Engineer: The target is a polymerase nucleotidyl transferase domain-containing protein from Gemmatimonadales.

Target sequence: MLFDPFDAVLGTTSKVRLLRALVPLSQPLSGREAARRAGVSHIAQRALEELASIRVLNRDQSGGQYLYTFNREHALAPAIEQMFEAEGRFTDGIIQRLRDVIDRTKNVETAVVFGSAARGEAKPSSDLDVLVLVQSPRARDDMYTALVDASPSLVSAFGVRLSPVVLTVDRFQRQHAEGDPFVAEVLRDARRISGRPIDELIDG

Starting minibinder: SEAERRARRERTRELAAENLERFLQRRADARGARIDVRVRYDAAADQFILTLRVLGGNNPDEVAREFADFARRRFEAVVRDN

Backbone model:
Amino acid sequence: MLFDPFDAVLGTTSKVRLLRALVPLSQPLSGREAARRAGVSHIAQRALEELASIRVLNRDQSGGQYLYTFNREHALAPAIEQMFEAEGRFTDGIIQRLRDVIDRTKNVETAVVFGSAARGEAKPSSDLDVLVLVQSPRARDDMYTALVDASPSLVSAFGVRLSPVVLTVDRFQRQHAEGDPFVAEVLRDARRISGRPIDELIDG
Amino acid sequence: SEAERRARRERTRELAAENLERFLQRRADARGARIDVRVRYDAAADQFILTLRVLGGNNPDEVAREFADFARRRFEAVVRDN
Repeated sequence: MLFDPFDAVLGTTSKVRLLRALVPLSQPLSGREAARRAGVSHIAQRALEELASIRVLNRDQSGGQYLYTFNREHALAPAIEQMFEAEGRFTDGIIQRLRDVIDRTKNVETAVVFGSAARGEAKPSSDLDVLVLVQSPRARDDMYTALVDASPSLVSAFGVRLSPVVLTVDRFQRQHAEGDPFVAEVLRDARRISGRPIDELIDG
Repeated sequence: SEAERRARRERTRELAAENLERFLQRRADARGARIDVRVRYDAAADQFILTLRVLGGNNPDEVAREFADFARRRFEAVVRDN
């Protein structure tokens, strides 16, 4: 092996973020605009220059400034594109796995993600908070068991630790009427996995 | 077998206790409340037992009270002071 090109391409957070921003675009961007879109500091110039030096980015001079584009002719370009496509489907894959588990269980009314993941604030180590509302205490036990049984495969496939909460609809409605802070948090943040929209379950 | 179903239910309950402990500990941390959260499953009594030790931070007694209510209502847990 002559050298390790992924170390040069992916070796810093700034490089990964710049590539994530530039790969889907055909239009050239200035270094400042690329940095802005990537959410890196305007001092990202070193990362841009390093990516251009190995020709993963094209750099062209126009009007006294450099413009950058992703080099789709680079030998690694297909792999880089596929990597970001896979990243874009990561959350979808988690949600579909959960939906598959939940939909096999009877008497489920709704299921939602809440907490940091629902707010877009999740970190790689964050637990995935899931609330499932069911019609009876027996359905609660069945649903909880199914989620616990599925948890190892979620860790294995995605590195995600499931944090399940399962309540009956009746209990959820009563706690909402009592001003329960947990219910208020869920209603504010919830993103639906399957079943009815959660706000349709609230009376009064 | 019946013994196998009982063992599976007990293991699921033990994992639920771990999940509840992590869930509440993360929420204490996020709110800046320094609380040591412990949950175990007592198989003989078929009970979850929540222990909360308040150490300081932001509104820790209010947060502990909220967590005790959550565990009682959703897991029918017995709450113990430490």

Analyst: All structures and binding changes here are computed predictions, not measurements.

Engineer: Does the binder edit R13H improve binding to the target?

Analyst: No, it makes predicted binding worse. R13, in the binder's first helix, only grazes target D141, yet with histidine the binder cannot be placed reliably. Losing a positive charge near that aspartate may matter, though so faint a contact explains little.

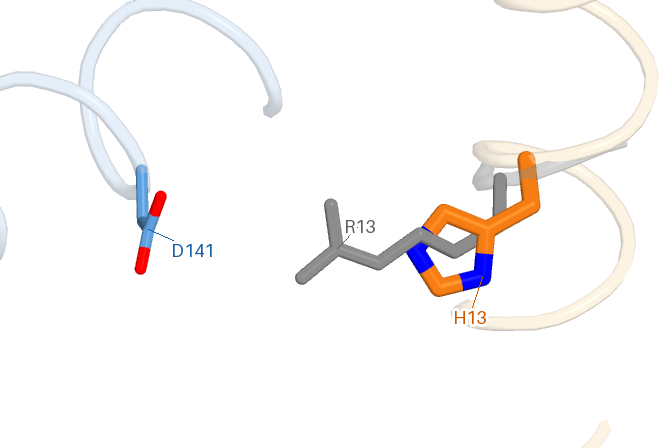
R13H near target D141, with the old side chain gray, the new one orange and the target's residues blue. Here and below, any dashes link polar atoms that lie close in one sampled model; the text counts only contacts that most of the models share.

Engineer: What would you expect from R8Q?

Analyst: Expect much weaker binding. R8, also in the first helix, forms a salt bridge with target D149. Glutamine can form hydrogen bonds but has no charge to pair with the aspartate, which may be why the variant finds no clear binding mode.

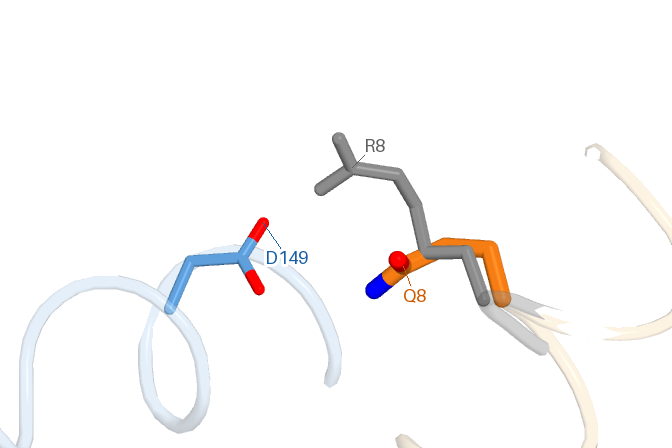
R8Q laid onto the earlier design's pose, beside target D149.

Engineer: Would R8T be preferred over the working design?

Analyst: No, the working design is predicted to bind far better. Threonine is short and neutral, and the binder's placement is again uncertain. Both replacements remove the charge facing target D149, suggesting that this salt bridge anchors the helix.

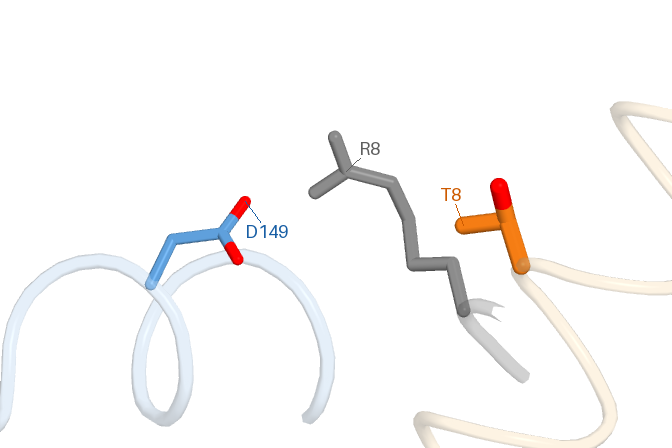
R8T beside target D149.

Engineer: Gain, loss or no change from R27V?

Analyst: A large predicted loss. R27, farther along the first helix, pairs with target E185. Valine has neither the reach nor the charge to do that, and no dependable complex emerges. The helix seems to need a charged anchor here too.

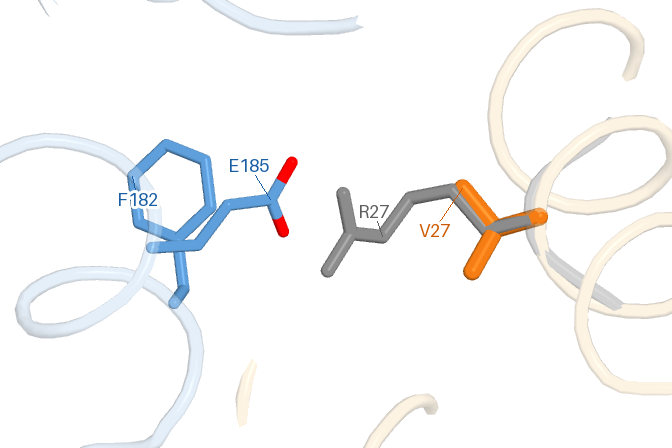
R27V laid onto the earlier design's pose, with target F182 and E185.

Engineer: Which direction does affinity move with F23M?

Analyst: Sharply downward, in the prediction. F23, in the first helix, nestles against target F114, D129, V165 and F182, a mostly hydrophobic patch. With methionine, the binder has no settled position. A flexible chain probably cannot reproduce the fit of a flat ring among those aromatic neighbours.

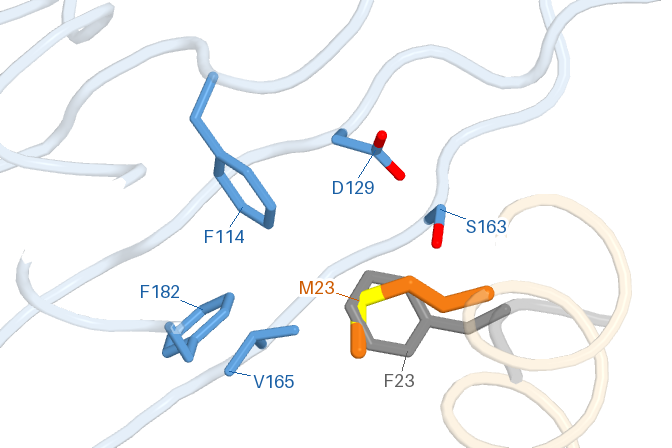
F23M among target F114, D129, S163, V165 and F182.

Engineer: Does F70L improve binding?

Analyst: No, it makes modelled binding much worse. F70, in the binder's second helix, rests against target F182, which binder F23 also touches. Leucine keeps the hydrophobic character but leaves the docking uncertain, so the ring's size or shape probably matters.

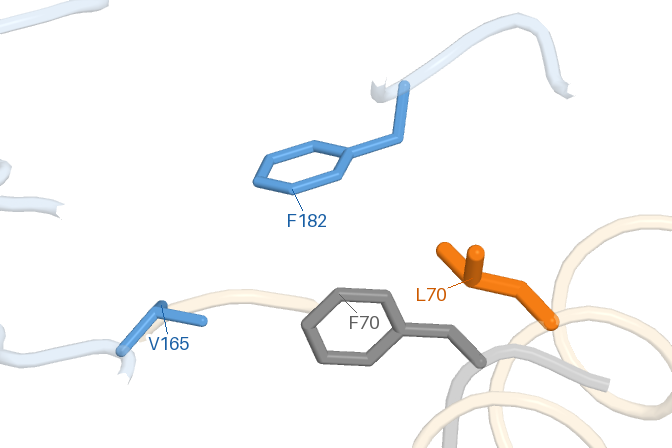
F70L near target V165 and F182.

Engineer: What would you expect from F23L?

Analyst: Expect far weaker binding. The ring's contacts with target F114, D129, V165 and F182 give way to an ill-defined complex. As with methionine, being hydrophobic appears insufficient, and branched leucine may fill this space poorly.

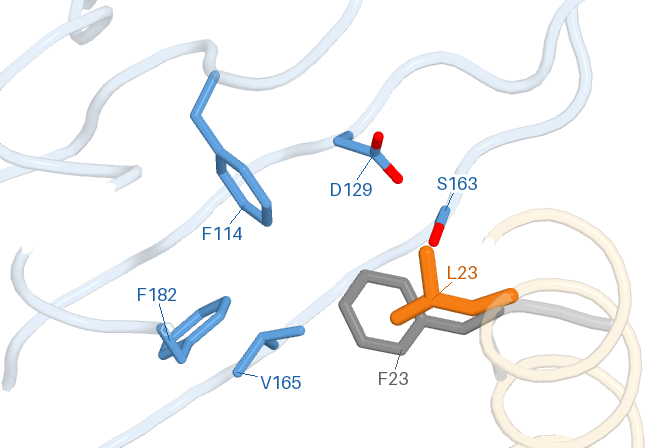
F23L laid onto the earlier design's pose, with target F114, D129, V165 and F182.

Engineer: Would F23Y be preferred over the working design?

Analyst: No, computed binding is far better for the working design. Tyrosine retains the ring, yet the variant cannot be positioned with confidence. Its added hydroxyl may crowd the patch around target F114 and F182, or be costly to bury there.

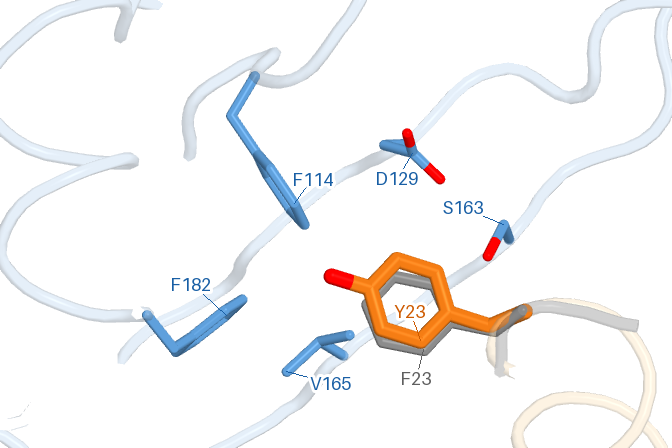
F23Y among target F114, D129, S163, V165 and F182.

Engineer: Gain, loss or no change from F23Q?

Analyst: A large loss in predicted binding. Glutamine puts a polar amide where the ring meets target F114, V165 and F182, and no convincing arrangement results. It plausibly lacks both the shape and the hydrophobic surface this patch favors.

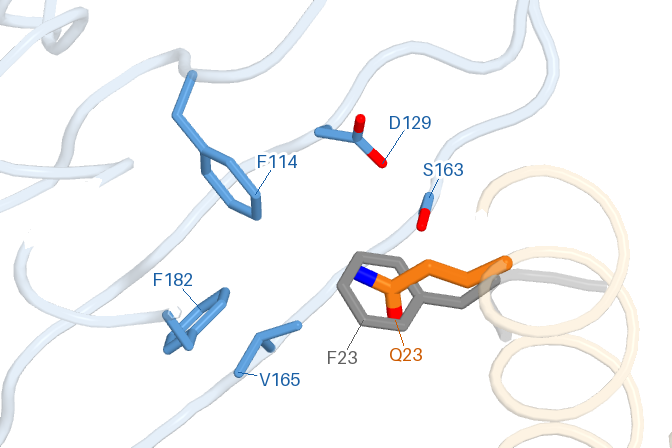
F23Q laid onto the earlier design's pose, with target F114, D129, V165 and F182.

Engineer: Which direction does affinity move with R9N?

Analyst: Downward, as modelled, so the starting sequence remains the working design. Neither residue at this first-helix position keeps a steady contact with the target, but binder N19 loses its hydrogen bond to target Y144. The effect looks indirect, perhaps because asparagine supports a helix less well than arginine.

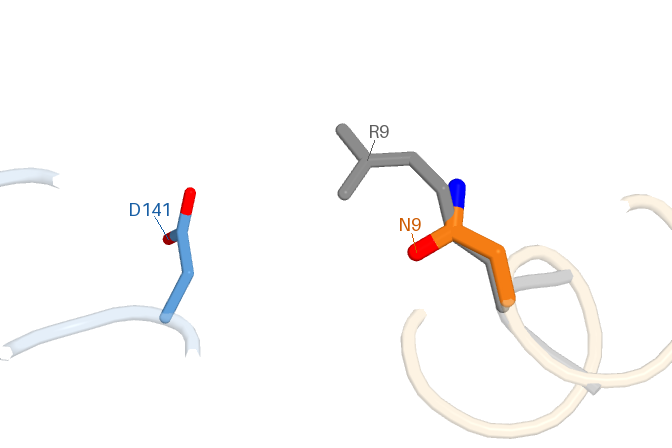
R9N, shown with target D141.

Engineer: Does L15A improve binding?

Analyst: Yes, predicted binding improves greatly, and L15A enters the working design. Leucine at this first-helix position lies against target V148, and alanine keeps that contact. Binder N19 also gains a contact with target P164. The smaller, helix-friendly side chain may let the helix settle more snugly.

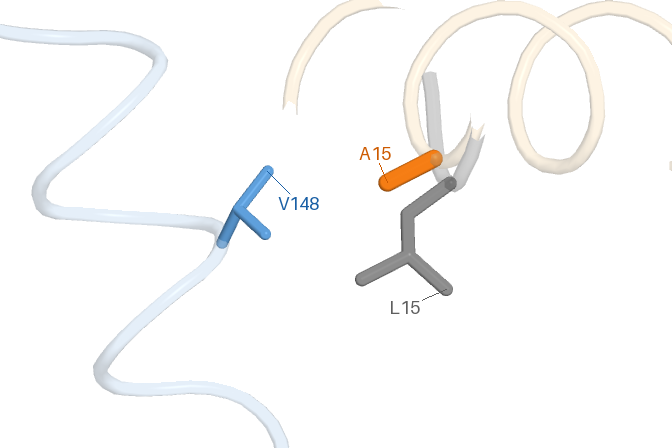
L15A beside target V148.

Engineer: What would you expect from F23Y with A15 in place?

Analyst: Expect much weaker binding. In this working design, F23 touches target F114 and F182. Tyrosine meets target D129 instead, and the binder shifts. The hydroxyl may favor the polar neighbour at the expense of aromatic packing. F23 stays.

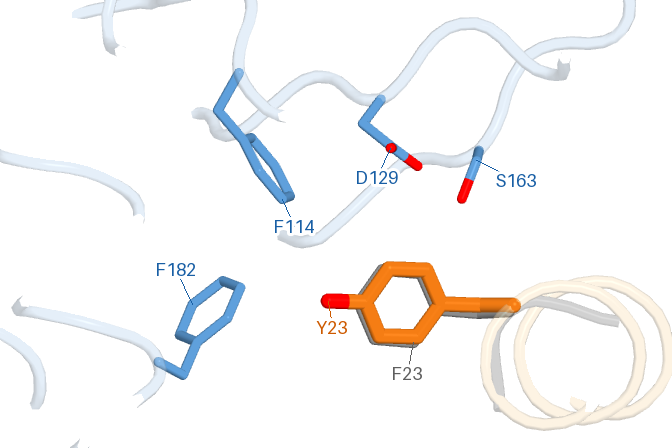
F23Y with target F114, D129, S163 and F182.

Engineer: Would R74Q be preferred over the working design?

Analyst: Yes, it is predicted to bind better, and it is carried forward with L15A. R74, in the second helix, touches target L167 and F182, hydrogen-bonds to Q175 and pairs with D180. Glutamine keeps only the contacts with target Q175 and F182, and binder R73 loses a backbone hydrogen bond to target R171.

In return, binder R27 gains a salt bridge with target D129, binder D81 gains one with target R171, and binder F70 reaches target P181. The shorter side chain may allow an adjustment whose scattered gains outweigh the local losses.

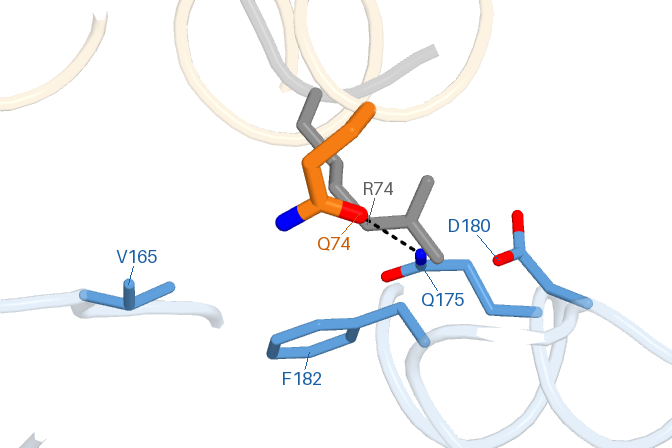
R74Q, with the old binder laid onto the new pose, near target V165, Q175, D180 and F182.

Engineer: Gain, loss or no change from R22Y?

Analyst: A large predicted loss, so R22 stays. This first-helix arginine forms a salt bridge with target D127 while lying against target R161, a like charge. Tyrosine would relieve that repulsion but also removes the bridge, and the binding mode becomes unclear. The attraction seems to matter more.

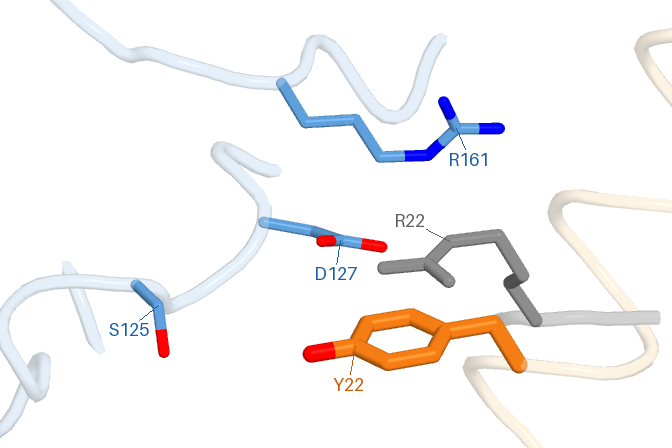
R22Y laid onto the earlier design's pose, with target S125, D127 and R161.

Engineer: Which direction does affinity move with F23Y, now alongside A15 and Q74?

Analyst: Steeply downward in this round's prediction, so the edit is dropped. F23 contacts target F114, D129, V165 and F182, whereas tyrosine keeps only F114. Binder F70, Q74 and D81 also lose, respectively, their packing with target P181 and F182 and the salt bridge with target R171.

New contacts join binder T12 to target T145, binder R73 to target Q175 and binder E76 to target R140, but apparently do not compensate. One hydroxyl seems enough to disturb the fit of both helices.

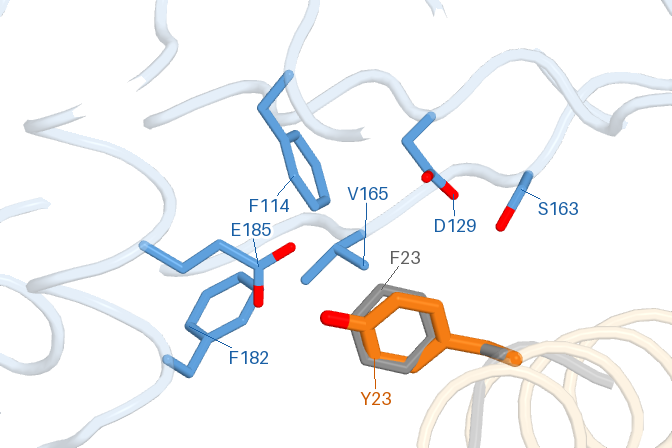
F23Y with target F114, D129, V165, F182 and E185.

Engineer: Which design is best overall?

Analyst: The one carrying L15A and R74Q. It is predicted to bind far better than the start, with a confidently modelled interface.

Final sequence: SEAERRARRERTREAAAENLERFLQRRADARGARIDVRVRYDAAADQFILTLRVLGGNNPDEVAREFADFARRQFEAVVRDN

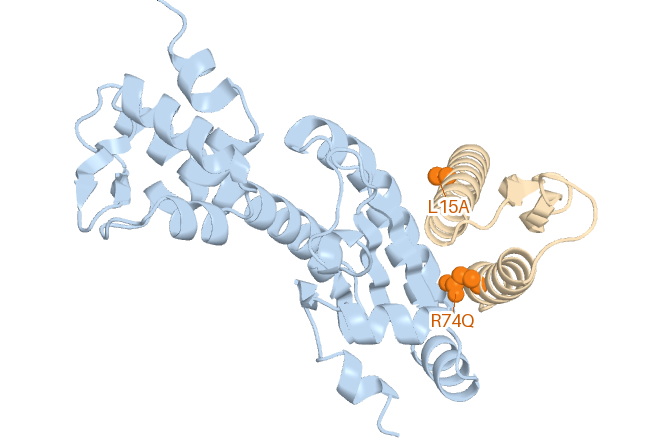
The final complex, with the target pale blue, the binder pale orange and the side chains from L15A and R74Q as orange spheres.

Engineer: What does this target want from a binder?

Analyst: The predictions favor an aromatic core flanked by arginines. Binder F23 fits against target F114, V165 and F182, while binder F70 covers target P181 and F182. Binder R8 pairs with target D149, binder R22 with target D127, and binder R27 with target D129 and E185. Binder N19, R26 and R73 add polar contacts, though no edit tests them directly.

Smaller residues are favored in two places: alanine at binder position 15, against target V148, and glutamine at 74, beside target Q175 and F182.

The predictions argue against removing the charges at binder positions 8, 22 and 27, putting leucine at 70, or replacing F23, even with tyrosine. They also disfavor R9N and R13H, so a position with little direct contact is not necessarily free to change.